The target was a plasmid stabilization protein from Planctomycetota.

Target sequence: MYTVRLKPQAQKFIEGQSKKVRRQLIQRIEALQEYPRPPASKCLDAHKKIYRVRSGNYRILYQIKDKELLVIVAKAGDRKDIYNNLKALLQSLSKG

Starting binder sequence: LSEILSEFYDRVERLAAGNWRRFRRSPDRVADRYARRVRAEKARRPSISDDEVADAIDMIDGVVALARLYAGDPELFLERVREVRRENQ

Here is the predicted structure of the unmutated complex.
């Protein structure tokens, strides 16, 4: 079972949503603990293991660290906004 | 929609191999062309779900993001796009 951690911007986005949407996004994120690569996920960068899952009109970008059994939720956002500033986000995830 | 995505990947891989500077200057132009084809196919075949359209457009936008990330290294970009294509098959 994987541990899930949220980066601050992902946490901020989720906390800013309505209670119903927040619950919906948290349920999707919690499911990643057992299945970090569910059938509905899509890979965005196989080398860095960056994945995306959809939840209604929202997207959750996350990194899988299989050796650590860790999922880092890097960003959550609307479909139109999710890829904004992706370079900076991936650079922050590379810092160890 | 899988045929349109396959054509998109083929086009991007050929551009990365042979015409990187032109593609890098305007990766959004290629992405917009294929996104329009995805939406036109949905209009022609309404049985295609909104989720399928959204997933296809997300994949196209993801490749543009990779082009910006690896803008200085077309061979690395090509390798990463091929990996993503395989992973999502």
């Amino acid at each position: 079972m994987y541990t899930v951690r949220l980066k601050p911007q992902a946490q901020k986005f989720i906390e800013g949503q309505s209670k119903k949407v927040r619950r919906q996004l948290i349920q999707r994120i919690e499911a990643l603990q057992e299945y970090p690569r569910p059938p509905a996920s899509k890979c965005l960068d196989a080398h860095k293991k960056i994945y995306r899952v959809r939840s209604g009109n929202y997207r959750i970008l996350y990194q899988i660290k299989d050796k650590e059994l860790l999922v880092i939720v890097a960003k959550a956002g609307d479909r139109k906004d999710i890829y904004n500033n992706l370079k900076a986000l991936l650079q922050s995830l590379s810092k160890g | 929609l899988s045929e349109i995505l396959s054509e998109f990947y083929d086009r991007v891989e050929r551009l990365a191999a042979g015409n990187w500077r032109r593609f890098r200057r305007s990766p959004d132009r290629v992405a917009d062309r294929y996104a329009r084809r995805v939406r036109a196919e949905k209009a022609r075949r309404p049985s295609i779900s909104d989720d399928e359209v959204a997933d296809a457009i997300d994949m196209i936008d993801g490749v543009v993001a990779l082009a910006r990330l690896y803008a200085g290294d077309p061979e690395l970009f090509l390798e990463r796009v091929r990996e993503v294509r395989r992973e999502n098959q």

All structures and binding effects described here were predicted, and none were measured.

## Mutant 1

L69->I changed a leucine on the binder's helix 4 that lay against target K87 and L90. By the model, the mutant was more likely to bind, and it became the incumbent. I69 kept L90 but not K87, while binder D55 moved against target R54. The branched side chain may have fitted better, though the contacts did not show why.

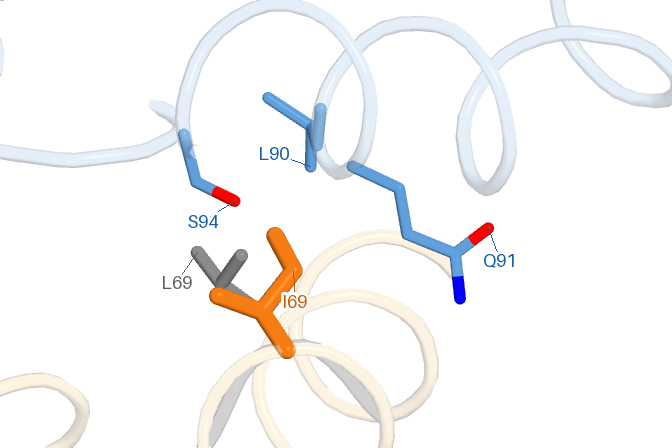
L69->I near target L90, Q91 and S94, with the old binder overlaid on the new pose: old side chain gray, new one orange, target residues blue. Here and below, any dashes link polar atoms that lie close in one sampled model; some don't hold up in repeat predictions, and the text doesn't count them.

## Mutant 2

N88->S shortened a helix 5 residue that touched target K42 and C43 and hydrogen-bonded to the C43 backbone. The model judged binding far less likely, and the edit was dropped. No reliable pose emerged. Serine was probably too short to replace the amide's bond to the target strand.

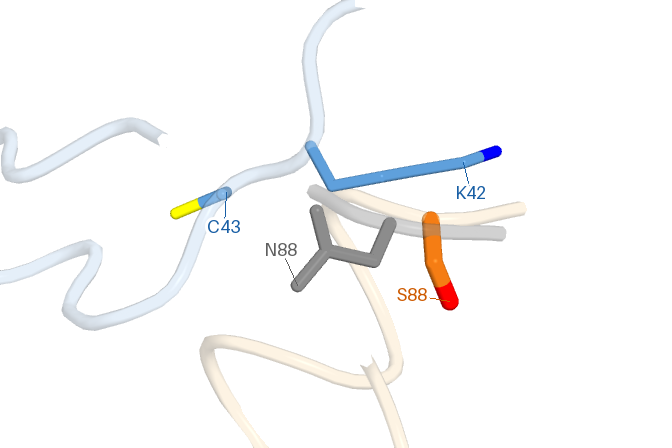
N88->S beside target K42 and C43.

## Mutant 3

In D58->R + E83->I, the aspartate had formed salt bridges with target R52 and R59, while the glutamate only grazed target A46 and H47. This pair was far less likely to bind in the model and was discarded. The binder could not be placed with confidence. Repulsion between the new arginine and the target's arginines was a plausible cause, although neither edit was tested alone.

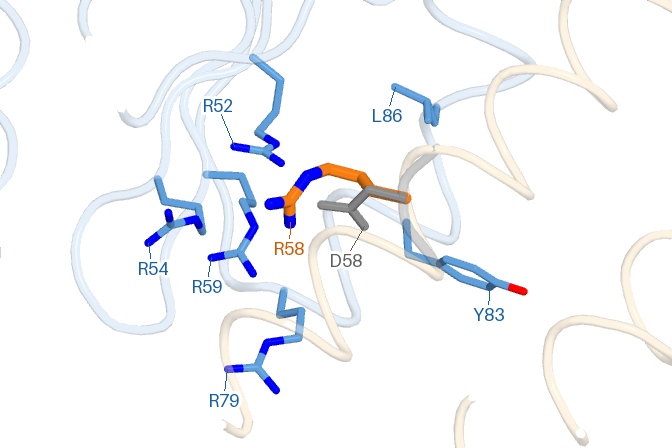
D58->R overlaid on the earlier design's pose, among target R52, R54, R59, R79 and Y83.

## Mutant 4

E87->Q neutralized a helix 5 glutamate that rested on target C43 and hydrogen-bonded to target Y51. Binding became less likely by the model, so E87 stayed. Glutamine still touched C43 but lost the Y51 bond, and the contacts of binder V84 shifted. The negative charge may have mattered, both as a stronger hydrogen-bond acceptor and as a match for this basic target.

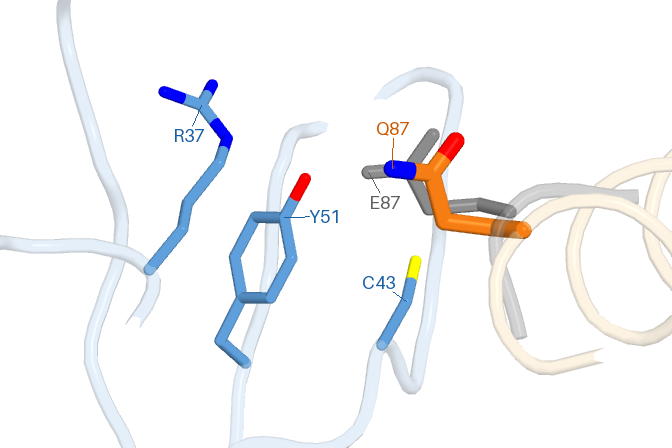
E87->Q with target R37, C43 and Y51.

## Mutant 5

The edits were D55->M + I57->M + I69->S + R80->P. D55 had paired with target R52 and R54, I69 had touched target L90, and R80 had hydrogen-bonded to target H47; I57 had no lasting contact. The model rated the mutant far less likely to bind than the incumbent, which stood. Its pose was uncertain. Lost salt bridges, a lost hydrophobic contact or a proline disrupting helix 5 could each have been responsible.

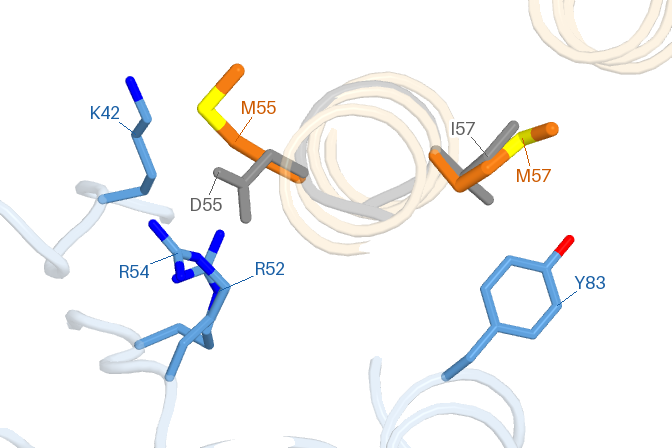
D55->M and I57->M overlaid on the earlier design's pose, near target K42, R52, R54 and Y83.

## Mutant 6

D28->F + D51->S + L66->A + R80->I altered one residue with no steady target contact, D28, and three at the interface. D51 had formed a salt bridge with target R54, L66 had touched target D45, and R80 had bonded to target H47. Binding was predicted to be far less likely, and none of the edits was kept. The model found no convincing pose. Losing charge pairing and packing together was probably too much, but the blame could not be divided.

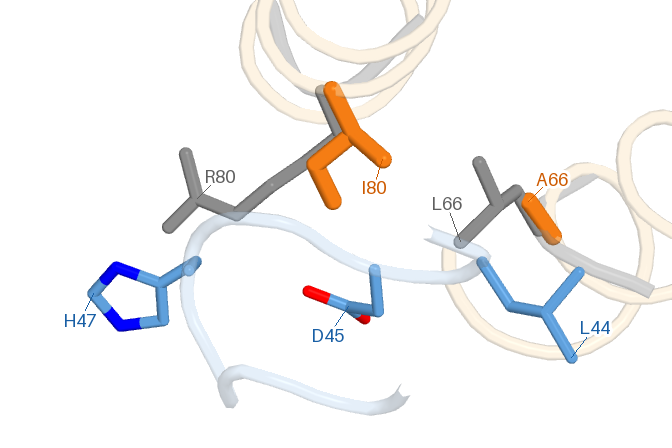
R80->I and L66->A overlaid on the earlier design's pose, near target L44, D45 and H47.

## Mutant 7

A35->S + G62->N changed positions on helices 3 and 4, neither of which had been in steady contact with the target. The mutant was far more likely to bind, by the model, and replaced the incumbent. N62 lay against target L44 and hydrogen-bonded to its backbone. Target R79 also joined the interface, bonding to the backbone of binder I57 and pairing with binder D61. Filling the space left by glycine was the likelier explanation, since S35 stayed out of contact, but the edits were not separated.

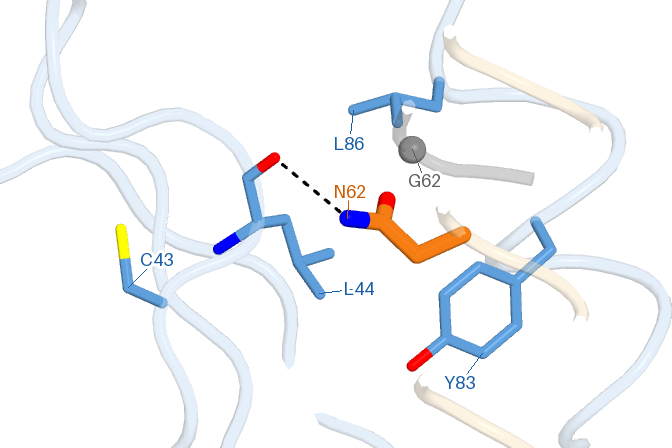
G62->N with target C43, L44, Y83 and L86.

## Mutant 8

D58->G removed a side chain that now formed salt bridges with target R52, R59 and R79 and touched target Y83. The model made binding far less likely, and D58 was retained. Glycine only brushed Y83, and R79 lost its bonds to binder I57 and D61. Binder D50 and D51 picked up new salt bridges, but these apparently could not replace an acid at the centre of the arginine cluster. Glycine may also have loosened the helix.

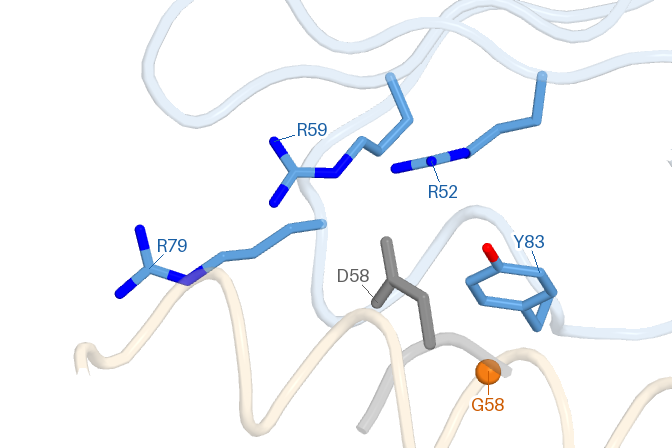
D58->G among target R52, R59, R79 and Y83.

## Mutant 9

In E7->R + R24->L + I57->M + I69->V, the first two positions had no steady target contact. I57 had bonded to target R79 through its backbone, and I69 had touched target L86, K87 and L90. By the model this combination was more likely to bind, and all four edits went into the new incumbent. M57 kept the backbone bond, while V69 kept K87 and L90 but not L86. With no contact gained, the interface offered no clear explanation.

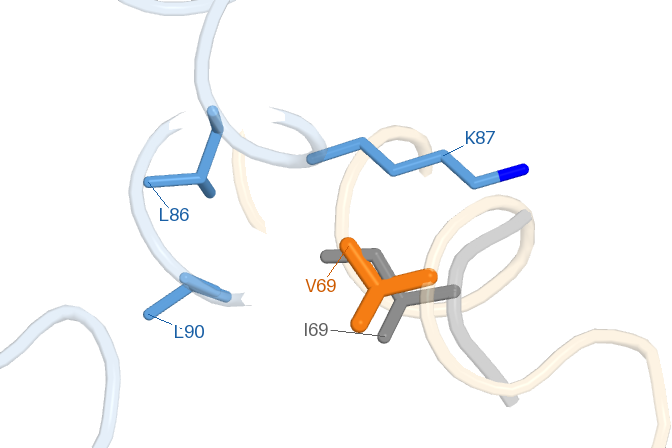
I69->V beside target L86, K87 and L90.

## Mutant 10

R80->F put an aromatic ring on helix 5, where arginine had lain against target H47. The predicted chance of binding fell far below the incumbent's, and the edit was set aside. F80 still touched H47, and binder V84 lost contact with target D45. These small changes hardly accounted for so large a drop. Arginine's charge or flexibility may have suited the area around D45 and H47.

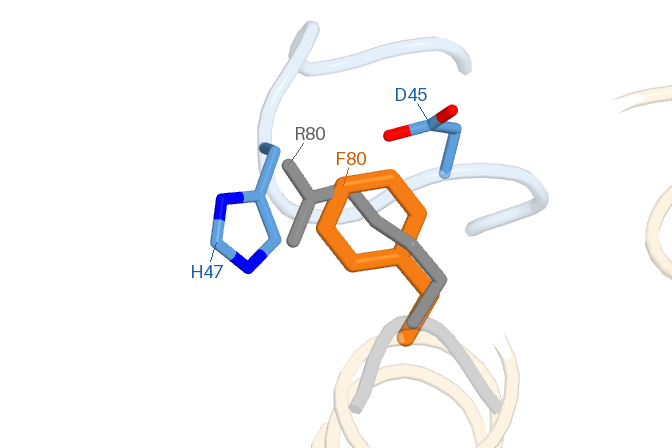
R80->F near target D45 and H47.

## Mutant 11

D58->E + V84->I enlarged two side chains. D58 had paired with target R52, R59 and R79, and V84 had touched target C43, L44 and D45. The mutant was less likely to bind by the model, leaving the incumbent unchanged. E58 kept the R52 and R59 salt bridges and bonded to target Y83, but R79 lost its bonds to binder positions 57, 58 and 61. I84 no longer touched C43. The longer acid may have disturbed R79, though either edit could have contributed.

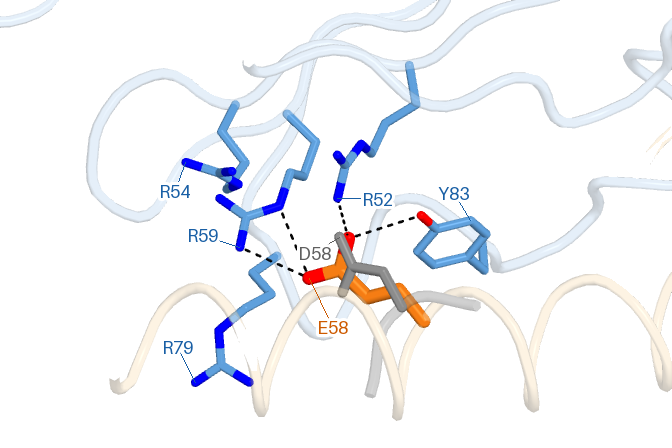
D58->E among target R52, R54, R59, R79 and Y83.

## Mutant 12

A54->S + N62->V changed an alanine that only skimmed target R54 and R59, and the asparagine that bonded to the target L44 backbone and touched L44 and Y83. The model found the pair more likely to bind, and it became the incumbent. S54 hydrogen-bonded to R59, V62 stayed against L44 and Y83, and binder V69 reached target L86. Either edit could have supplied the gain. The backbone bond at position 62 was evidently dispensable, suggesting that filling the space mattered more.

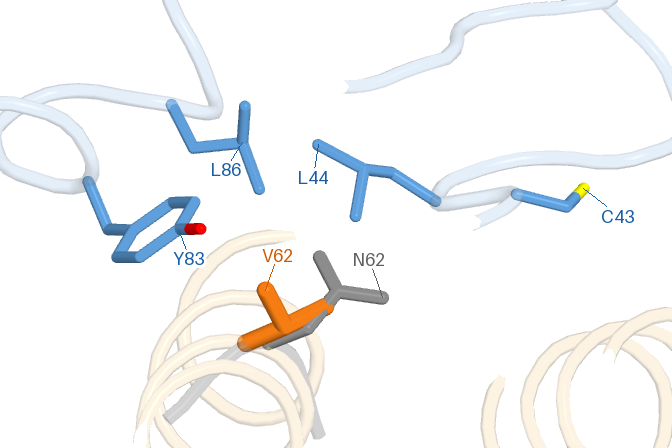
N62->V with target C43, L44, Y83 and L86.

## Mutant 13

D61->T replaced an acid that paired with target R79 and rested against target Y83. By the model, binding was about as likely as before, and the incumbent kept its place. Threonine preserved the Y83 contact without the salt bridge. That bridge therefore seemed to add little, perhaps because binder D58 also paired with R79.

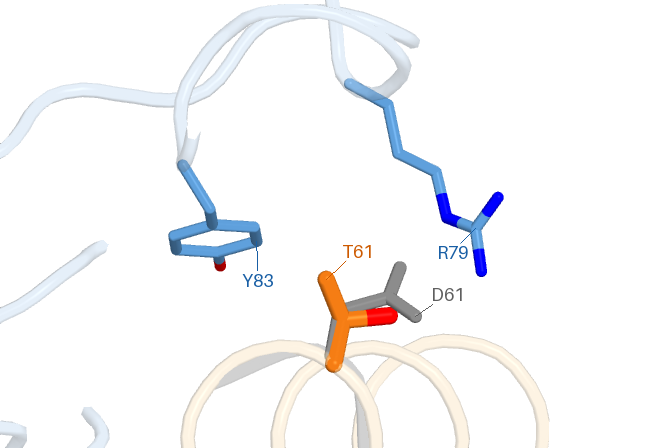
D61->T beside target R79 and Y83.

## Mutant 14

D61->G + V69->I removed the same aspartate from target R79 and Y83 and enlarged the valine that touched target L86, K87 and L90. This mutant was far less likely to bind in the model and was not kept. G61 made no lasting contact, I69 missed L86, and binder M57 lost its backbone bond to R79. Since threonine had been tolerated at 61, lost Y83 packing or a more flexible helix seemed likelier causes than lost charge. The isoleucine may have contributed too.

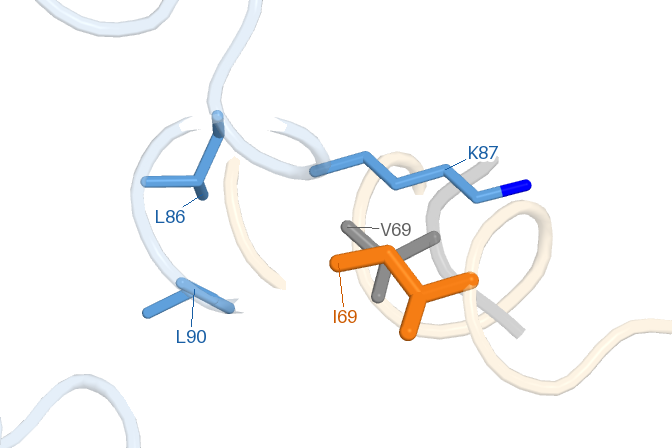
V69->I beside target L86, K87 and L90.

## Mutant 15

The edits were D55->T + M57->Y + D58->E + R80->V. D55 had paired with target R52 and R54, M57 had bonded to R79 through its backbone, D58 had engaged R52, R59, R79 and Y83, and R80 had touched H47. The model put binding as far less likely, so the incumbent remained. T55 traded its salt bridges for a hydrogen bond to R52, and R79 lost its bonds to binder positions 57, 58 and 61. New contacts with target D45, including one from V80, apparently could not offset the weakened charge network.

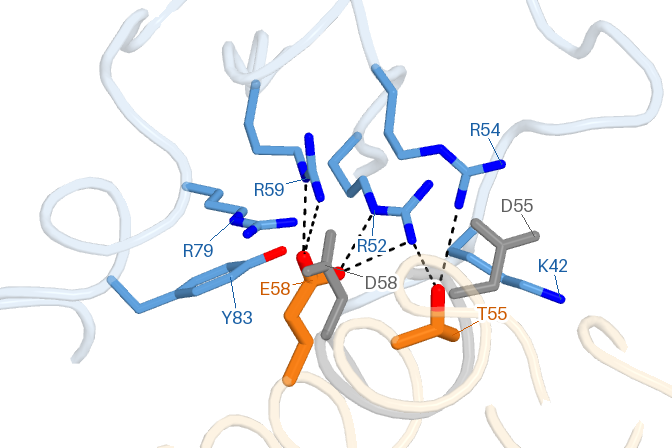
D58->E and D55->T among target K42, R52, R54, R59, R79 and Y83.

## Mutant 16

S54->A + M57->K + V62->N + V69->I restored three earlier residues and introduced a lysine. S54 had bonded to target R59 and the M57 backbone to R79; V62 had touched L44 and Y83, and V69 had touched L86, K87 and L90. Binding was less likely by the model, and the edits were dropped. N62 regained its L44 backbone bond and K57 kept the R79 bond, but the R59 bond, the L90 contact and binder D58's bond to Y83 disappeared. Those losses, or a positive charge near R79, could have explained the decline.

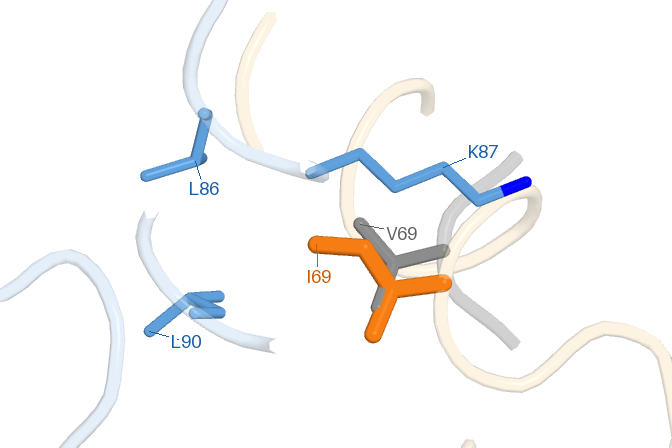
V69->I with target L86, K87 and L90.

## Mutant 17

In D55->M + R68->K + E83->R + E87->Q, D55 had touched target K42 and paired with R52 and R54, and E87 had rested on target C43. E83 had only grazed target A46 and H47, and R68 had no steady contact. The model considered the mutant far less likely to bind, and it was discarded. No dependable pose was found. Removing three acids probably made the binder a poor match for this positively charged surface.

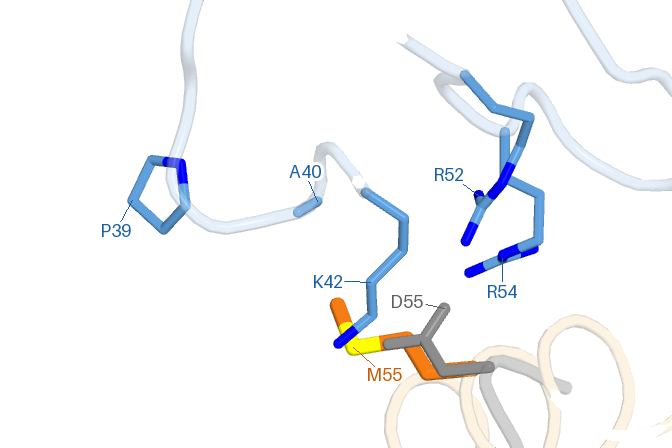
D55->M overlaid on the earlier design's pose, near target P39, A40, K42, R52 and R54.

## Mutant 18

D58->E, on its own, lengthened the acid that paired with target R52, R59 and R79 and hydrogen-bonded to target Y83. Binding became far less likely by the model, so aspartate stayed. E58 held R52, R59 and Y83 but lost the R79 salt bridge. Binder M57 and D61 also lost their bonds to R79, and D61 left Y83. With charge unchanged, the extra methylene appeared to upset the geometry of the whole cluster.

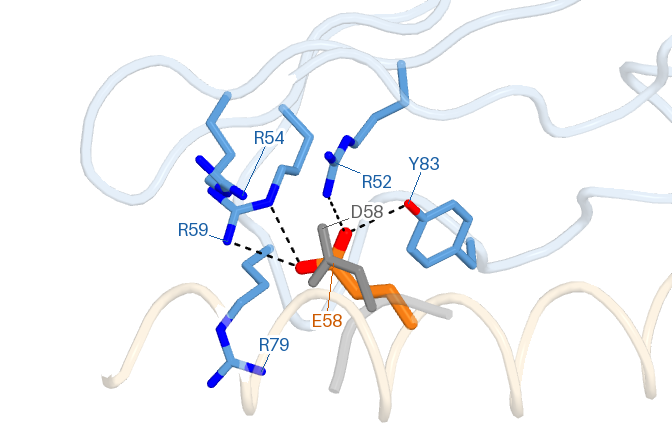
D58->E with target R52, R54, R59, R79 and Y83.

## Mutant 19

S54->E + E87->D changed the serine bonded to target R59 and the glutamate touching target C43. The mutant was about as likely to bind as the incumbent, by the model, and was not adopted. E54 formed a salt bridge with R59 and touched target R54, while D87 only brushed C43 and A46. Binder M57 lost its backbone bond to target R79, and binder R39 came close to that like charge. Gains and losses may have cancelled.

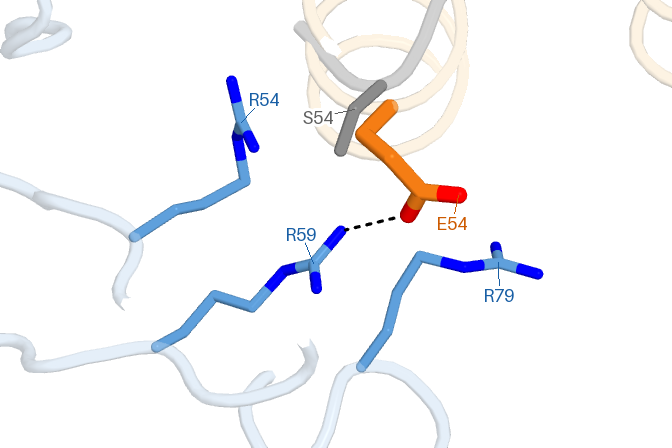
S54->E near target R54, R59 and R79.

## The best design and what the target favored

Mutant 12 was the best design overall, with a confidently modelled interface and a far higher predicted likelihood of binding than the start. It carried E7->R + R24->L + A35->S + A54->S + I57->M + G62->V + L69->V.

Final binder sequence: LSEILSRFYDRVERLAAGNWRRFLRSPDRVADRYSRRVRAEKARRPSISDDEVSDAMDMIDVVVALARVYAGDPELFLERVREVRRENQ

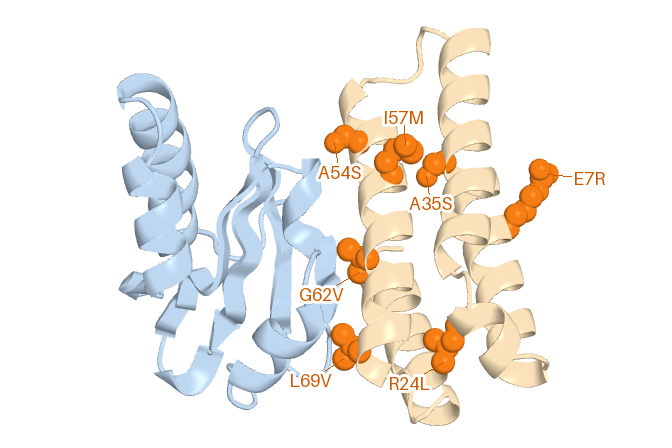
The final complex, with the target pale blue, the binder pale orange and side chains that differ from the start as orange spheres.

The predictions favored an acidic face on helix 4 against target R52, R54, R59 and R79. The clearest requirement was aspartate at binder position 58, where even glutamate fared much worse. D51 and D55 supplied further salt bridges and looked worth keeping, though they were only changed alongside other residues. Position 54 accommodated serine or glutamate facing R59, and position 61 accepted aspartate or threonine against Y83.

Further along that helix, the model favored compact side chains that filled the space: valine or asparagine at 62 against target L44 and Y83, and a branched hydrophobic residue at 69, valine in the best design, against L86, K87 and L90. On helix 5, it preferred R80 beside target H47, an acid at 87 near C43, and N88 bonded to the C43 backbone, with V84 resting on L44.

The predictions argued against stripping acids from the interface, adding positive charge at the arginine cluster, placing glycine at 58, 61 or 62, shortening N88, or replacing R80 with a hydrophobic residue.